Nanobody substitutions against a halobacterial output domain

A glutamate, its acidic side chain projecting from a helix, marks the site studied here on a halobacterial output domain-containing protein from Natrialbaceae. A strand and nearby loops complete the site. All structures and binding outcomes below are computational estimates, and none has been measured.

Target sequence: MNTEHLEYEWSETPPSIAIIEAIASLENCPSTELGPTHGIVLSDTIDPEALDRLVTTGESVSVAFSVGEYDVKLTEKMLLVRDT

Starting nanobody (VHH): EVQLVESGGRLVRTGGSLRLSCAASGLTVEDSVMSWFRQAPGKEREVVADITGSSGKTWHADFVKGRFTISRDNAKNTVYLQMNSLKPEDTAVYYCARKLSPSSTGASHWGQGTQVTVSS

Predicted structure:
Amino acid sequence: MNTEHLEYEWSETPPSIAIIEAIASLENCPSTELGPTHGIVLSDTIDPEALDRLVTTGESVSVAFSVGEYDVKLTEKMLLVRDT
Amino acid sequence: EVQLVESGGRLVRTGGSLRLSCAASGLTVEDSVMSWFRQAPGKEREVVADITGSSGKTWHADFVKGRFTISRDNAKNTVYLQMNSLKPEDTAVYYCARKLSPSSTGASHWGQGTQVTVSS
Repeated sequence: MNTEHLEYEWSETPPSIAIIEAIASLENCPSTELGPTHGIVLSDTIDPEALDRLVTTGESVSVAFSVGEYDVKLTEKMLLVRDT
Repeated sequence: EVQLVESGGRLVRTGGSLRLSCAASGLTVEDSVMSWFRQAPGKEREVVADITGSSGKTWHADFVKGRFTISRDNAKNTVYLQMNSLKPEDTAVYYCARKLSPSSTGASHWGQGTQVTVSS
């Protein structure tokens, strides 16, 4: 089971970008290949701009959802990604 | 507060080896993208190697591939750079850094640097 957790400053890095980069790392591919090659498109699951606004501007916000075969959780400071 | 303290830089001969250390406090290296950068006189600072998050995935720049290896000891909260087959062009100040993200060339925190000098 592949997992990743990283601490972020959400004011410095958009959550949507962080998610794509973490999944691409776990797939061992460039982030631009997630859609075409792996069928992983974040916007099919959640509105990336809305996600970014919610997590970046909210206090004590936690968001969890799945994209492709990955479970994603965002907290105030952390991104957790797990291959199911 | 975050503090990154590099050590191990010194004068070595061409072909020699050296290991740099970066002791971190105020952050957890296992939760961070940790990097080594270097800056030679008159040149821009450049990324040498990264080690990323809980996965521990590494990346090395082509100009050091096969010669340098980034690693870490999570229990000691310390990042290392093993430098083998050193060349005069490796002469630089080496910096430990916490990057903003895996793809970023920018960092949120920097150490003070450690000088590596490779003589012919």

The nanobody meets the target through three loops: CDR1 and CDR2 lie along the strand, while CDR3 reaches the helix and a neighboring loop. Each round alters the parent sequence, meaning the best design so far. Target residues are always labelled as such, and all others belong to the binder.

1. Q: Judge the variant with T to R at position 52: does predicted binding drop? A: Yes, it drops. T52 in CDR2 rests against target L6. The arginine variant cannot be placed reliably on the target, so its contacts offer no explanation. The parent sequence stands.

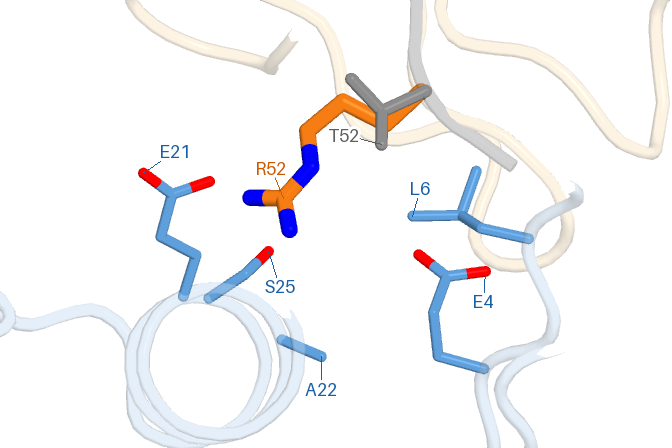
T to R at position 52 is overlaid on the parent pose, with the old side chain gray, the new one orange, and target residues including L6, E21 and S25 blue. Dashes in these pictures mark polar contacts in a single prediction; the text counts only contacts that most of the models share.

2. Q: Does S to G at position 55 cost us anything in predicted binding? A: Yes, some binding is lost. S55 in CDR2 hydrogen-bonds to target E4 through both backbone and side chain. The variant's pose is uncertain, but glycine lacks the hydroxyl that suits this carboxylate, a plausible cause. S55 stays.

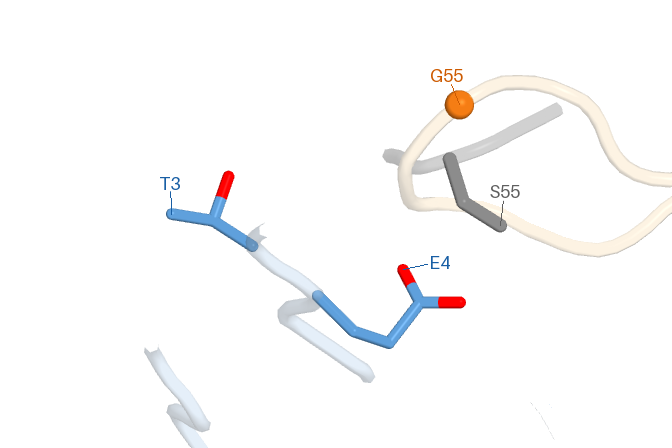
S to G at position 55 is overlaid on the parent pose near target T3 and E4.

3. Q: Were the binder to carry G to M at position 53, how would it fare against the target? A: Likely worse than the parent sequence. G53 in CDR2 only grazes target E4, H5 and L6. Methionine yields no dependable model, perhaps because a side chain here crowds the strand.

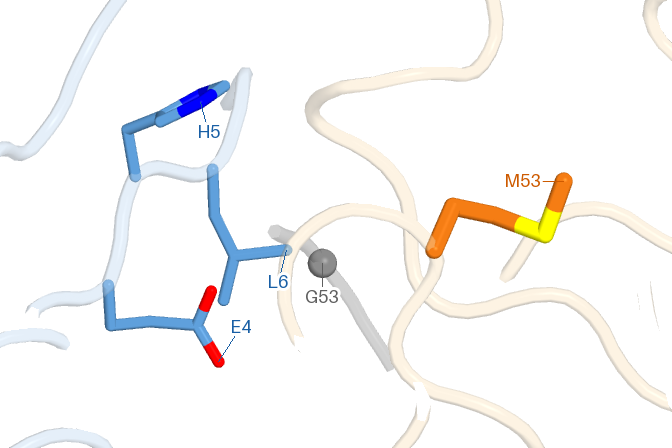
G to M at position 53 is overlaid on the parent pose beside target E4, H5 and L6.

4. Q: Judge D to Y at position 31: does predicted binding drop? A: No, it climbs sharply. D31 in CDR1 hydrogen-bonds to target H5 and touches target M78, but sits near the like charge of target E7. Tyrosine keeps the backbone bond with target E7 and lies across target H5, L6 and E7, probably replacing repulsion with packing. S103 also gains a backbone hydrogen bond to target E21. Y31 enters the parent sequence.

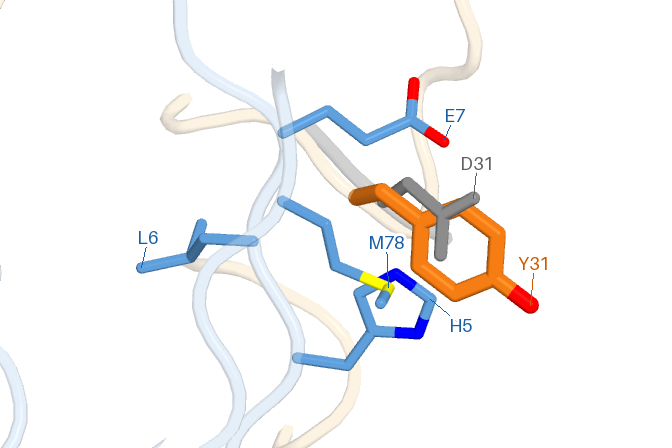
D to Y at position 31 appears with target H5, L6, E7 and M78.

5. Q: Does Y to S at position 31 cost us anything in modelled binding? A: Yes, a great deal. Serine keeps the backbone bond and adds a hydrogen bond to target E7, but no longer covers target H5 and L6. New contacts from V33 to target L6 and R98 to target E7 do not compensate. The ring's broad surface therefore seems to matter beyond simply lacking a charge.

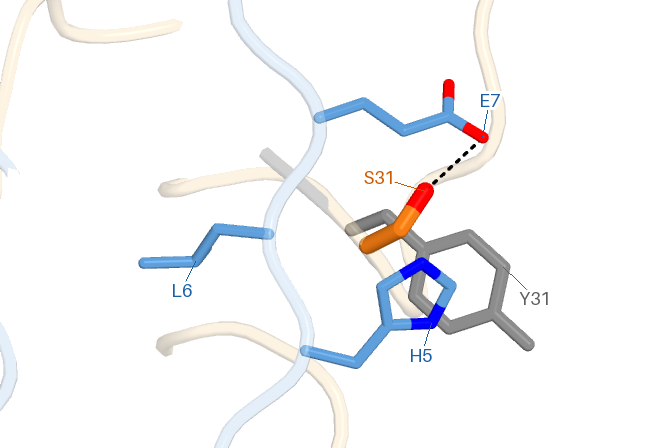
Y to S at position 31 appears with target H5, L6 and E7.

6. Q: Were the binder to carry G to R at position 53 and P to H at position 102, how would it fare? A: Likely far worse than the parent sequence. G53 skims the target strand, and P102 in CDR3 leans on target E21. Both become bulkier and no trustworthy pose emerges, so neither substitution can be blamed alone.

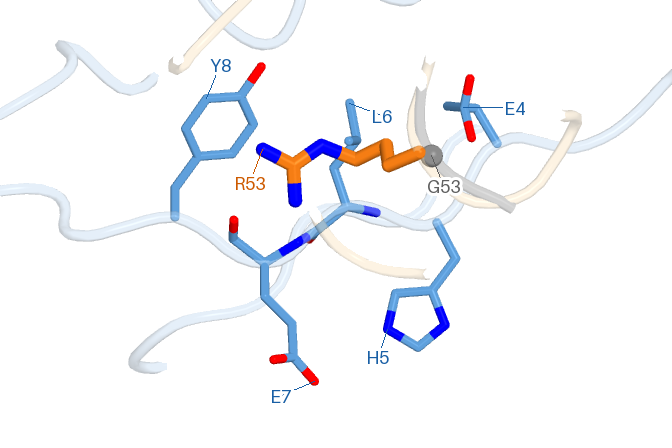
G to R at position 53 is overlaid on the parent pose along target E4 through Y8.

7. Q: Judge S to G at position 54: does predicted binding drop? A: Yes, steeply. S54 in CDR2 hydrogen-bonds to target E4 and H5 through its backbone and hydroxyl, and nestles against that histidine. The variant's placement is unreliable, but losing the hydroxyl probably undoes part of this network.

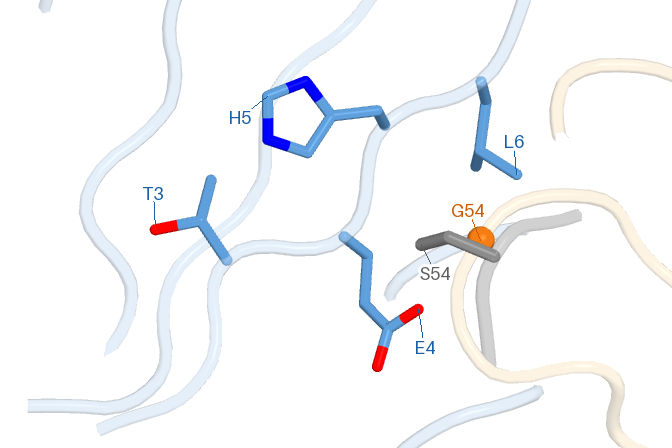
S to G at position 54 appears with target T3 through L6.

8. Q: Does S to Q at position 54 cost us anything in predicted binding? A: Yes, binding weakens. Glutamine preserves the backbone bonds to target E4 and H5 and still touches the histidine, but the side-chain hydrogen bonds vanish. Polarity alone seems insufficient: the longer amide may overshoot partners that serine's short hydroxyl reaches.

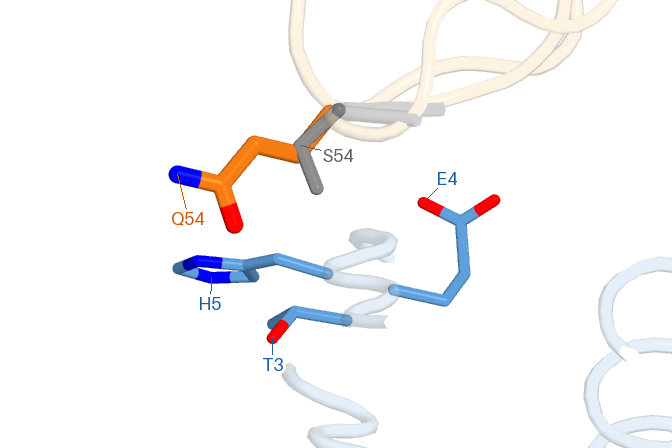
S to Q at position 54 appears with target T3, E4 and H5.

9. Q: Were the binder to carry Y to F at position 31 and T to L at position 52, how would it fare? A: Likely on par with the parent sequence. Phenylalanine reproduces tyrosine's contacts, suggesting the hydroxyl is dispensable. Leucine leaves target L6 and only brushes target E4 and S25, while K57 settles against target L26. The effects could offset each other, and neither substitution is kept.

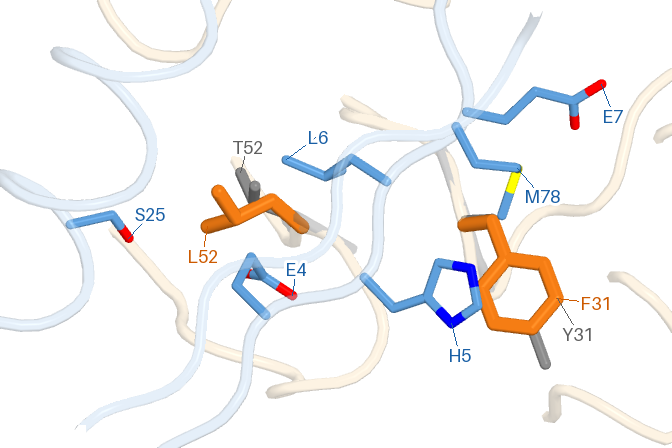
Y to F at position 31 and T to L at position 52 appear with target E4 through E7 and S25.

10. Q: Judge S to F at position 101: does computed binding drop? A: Yes, it drops heavily. S101 in CDR3 sits against target E21. With phenylalanine the complex cannot be modelled with confidence, and the ring may simply be too large for the space beside the helix.

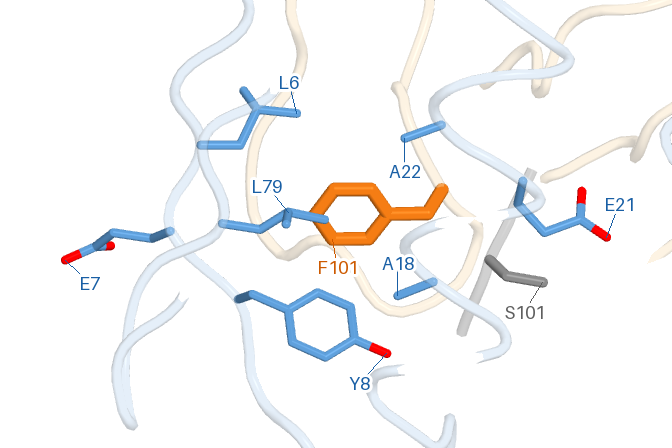
S to F at position 101 appears among target L6, Y8, A18, E21 and A22.

11. Q: Does S to H at position 108 cost us anything in predicted binding? A: Yes, some is lost. S108 in CDR3 scarcely reaches target E12, whereas histidine presses against it and forms a hydrogen bond. However, S103 loses its backbone bond to target E21, which may outweigh the new contact.

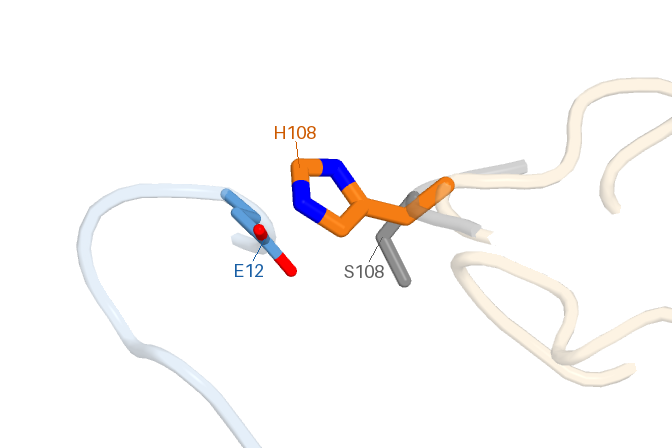
S to H at position 108 appears beside target E12.

12. Q: Were the binder to carry P to E at position 102, how would it fare? A: Likely far worse than the parent sequence. Proline rests on target E21, and the variant has no reliable pose. Glutamate would bring like charges together and remove proline's restraint on the loop, either of which could hurt.

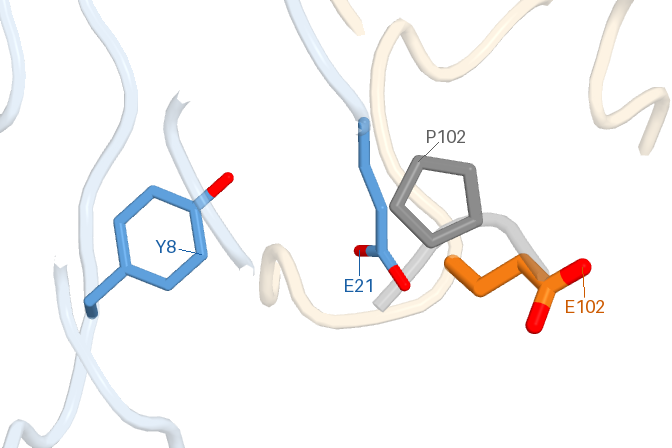
P to E at position 102 appears with target Y8 and E21.

13. Q: Judge S to T at position 32 together with S to V at position 108: does predicted binding drop? A: Yes, sharply. Before and after, position 32 in CDR1 only grazes target L6, as position 108 does target E12. The backbone bond from S103 to target E21 disappears again, but the contacts do not explain so large a decline or show which substitution causes it.

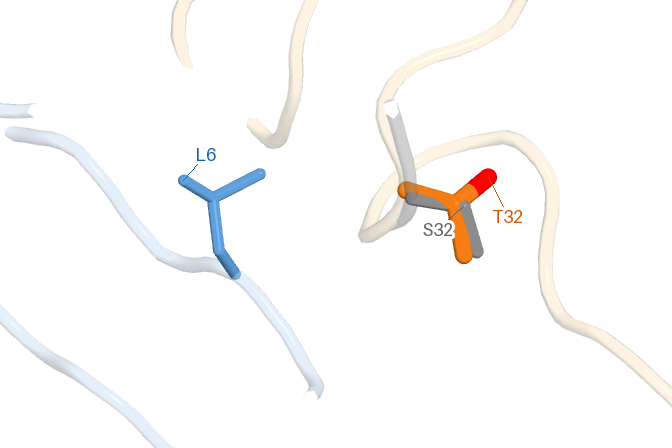
S to T at position 32 appears beside target L6.

14. Q: Does G to T at position 53 cost us anything in expected binding? A: Yes, much is lost. Glycine's light contact with target E4, H5 and L6 gives way to an uncertain pose, as in rounds 3 and 6. The loop may need glycine's small size or its unusual freedom in backbone angles.

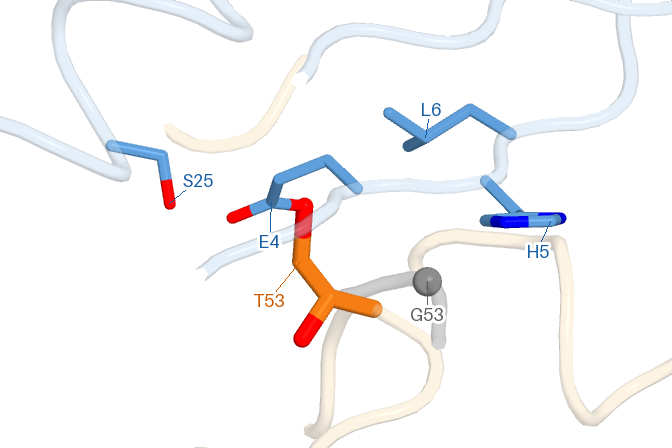
G to T at position 53 appears with target E4, H5, L6 and S25.

15. Q: Were the current binder to carry T to R at position 52, how would it fare? A: Likely better than the parent sequence. Arginine trades threonine's contact with target L6 for a hydrogen bond to target S25 on the helix. The same substitution hurts in round 1, where the only difference is D31 in place of Y31. Perhaps tyrosine steadies the binder enough for the long arginine to find its partner. R52 is carried forward.

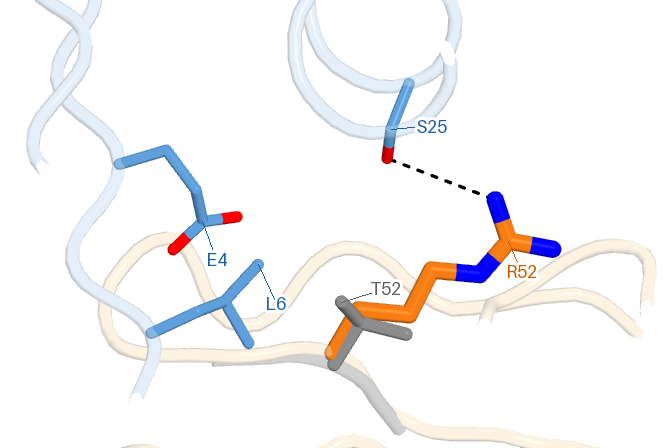
T to R at position 52 appears with target E4, L6 and S25.

16. Q: Judge R to G at position 52 together with S to R at position 55: does predicted binding drop? A: Yes, severely. The pair removes the side chains that hydrogen-bond to target S25 and E4, respectively, and leaves no credible pose. Either loss could contribute, so their shares are unknown.

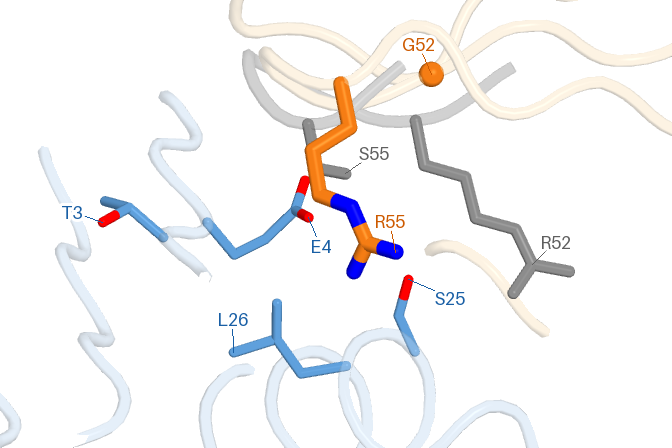
R to G at position 52 and S to R at position 55 appear with target T3, E4, S25 and L26.

17. Q: Does R to K at position 98, with S to Y at position 103, cost us anything in predicted binding? A: No, it gains greatly. In CDR3, S103 bonds only to target E21. Tyrosine retains the backbone bond there, lies along target E21, A24 and S25, and hydrogen-bonds to the backbone of target A24, S25 and C29. Position 98 stays in faint contact with target E7 and leaves target E9, while V33 meets target L6. The contacts point toward Y103, although neither substitution is tested alone. Both join the parent sequence.

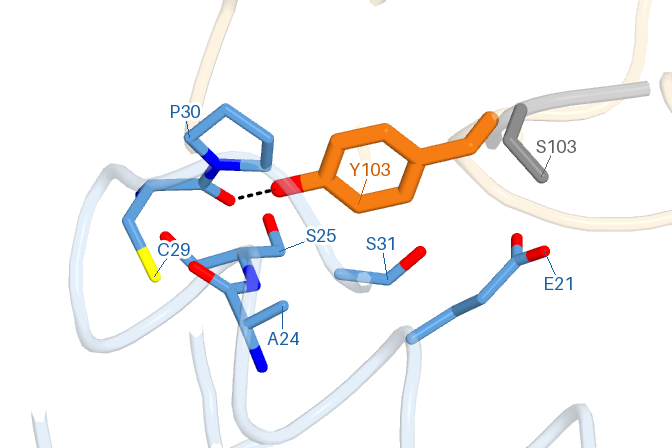
S to Y at position 103 appears with target E21, A24, S25 and C29.

18. Q: Were the binder to carry Y to I at position 103, how would it fare? A: Likely worse than the parent sequence. Isoleucine keeps the backbone bond to target E21 and touches target E21 and S25, but loses target A24 and the bonds to the target's backbone. Extra packing by S101 and P102 falls short of making up for this, suggesting that tyrosine's reach and hydroxyl matter. Y103 stays.

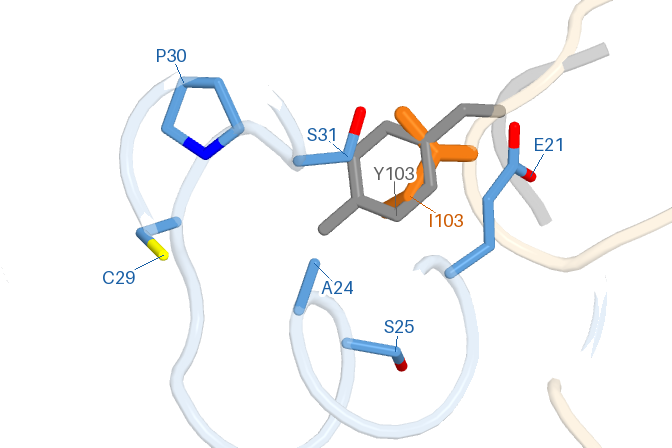
Y to I at position 103 appears with target E21, A24, S25 and C29.

The best design overall comes from round 17. It carries Y31, R52, K98 and Y103, and is predicted to bind far better than the starting nanobody.

Final sequence: EVQLVESGGRLVRTGGSLRLSCAASGLTVEYSVMSWFRQAPGKEREVVADIRGSSGKTWHADFVKGRFTISRDNAKNTVYLQMNSLKPEDTAVYYCAKKLSPYSTGASHWGQGTQVTVSS

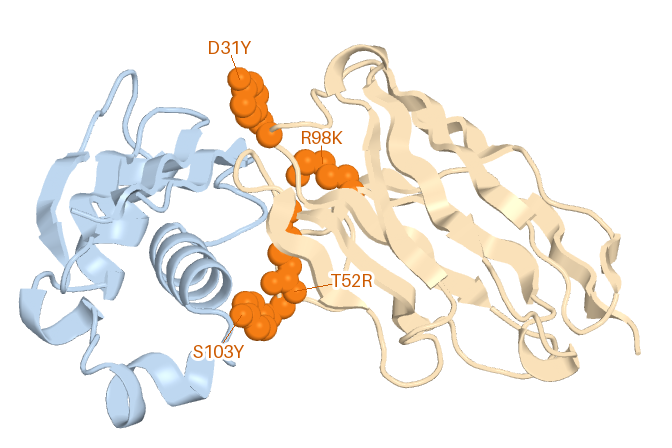
The whole final complex shows the target in pale blue and the binder in pale orange, with side chains that differ from the start as orange spheres.

Along the target strand, the predictions favor backbone pairing supported by an aromatic ring at binder position 31, glycine at 53, and short hydroxyl side chains at 54 and 55 for target E4. With Y31 present, they favor arginine at 52, reaching target S25. Against the helix, they favor a small serine at 101, proline at 102, and a tyrosine at 103 that both covers the surface and bonds to its backbone. K98 accompanies that tyrosine, with its own contribution unresolved.

The predictions argue against acidic side chains near target E7 or E21, added bulk at binder positions 53 and 101, and loss of the hydroxyls at 54 and 55. They also favor keeping serine at 108, since both variants that replace it give up a backbone bond to target E21.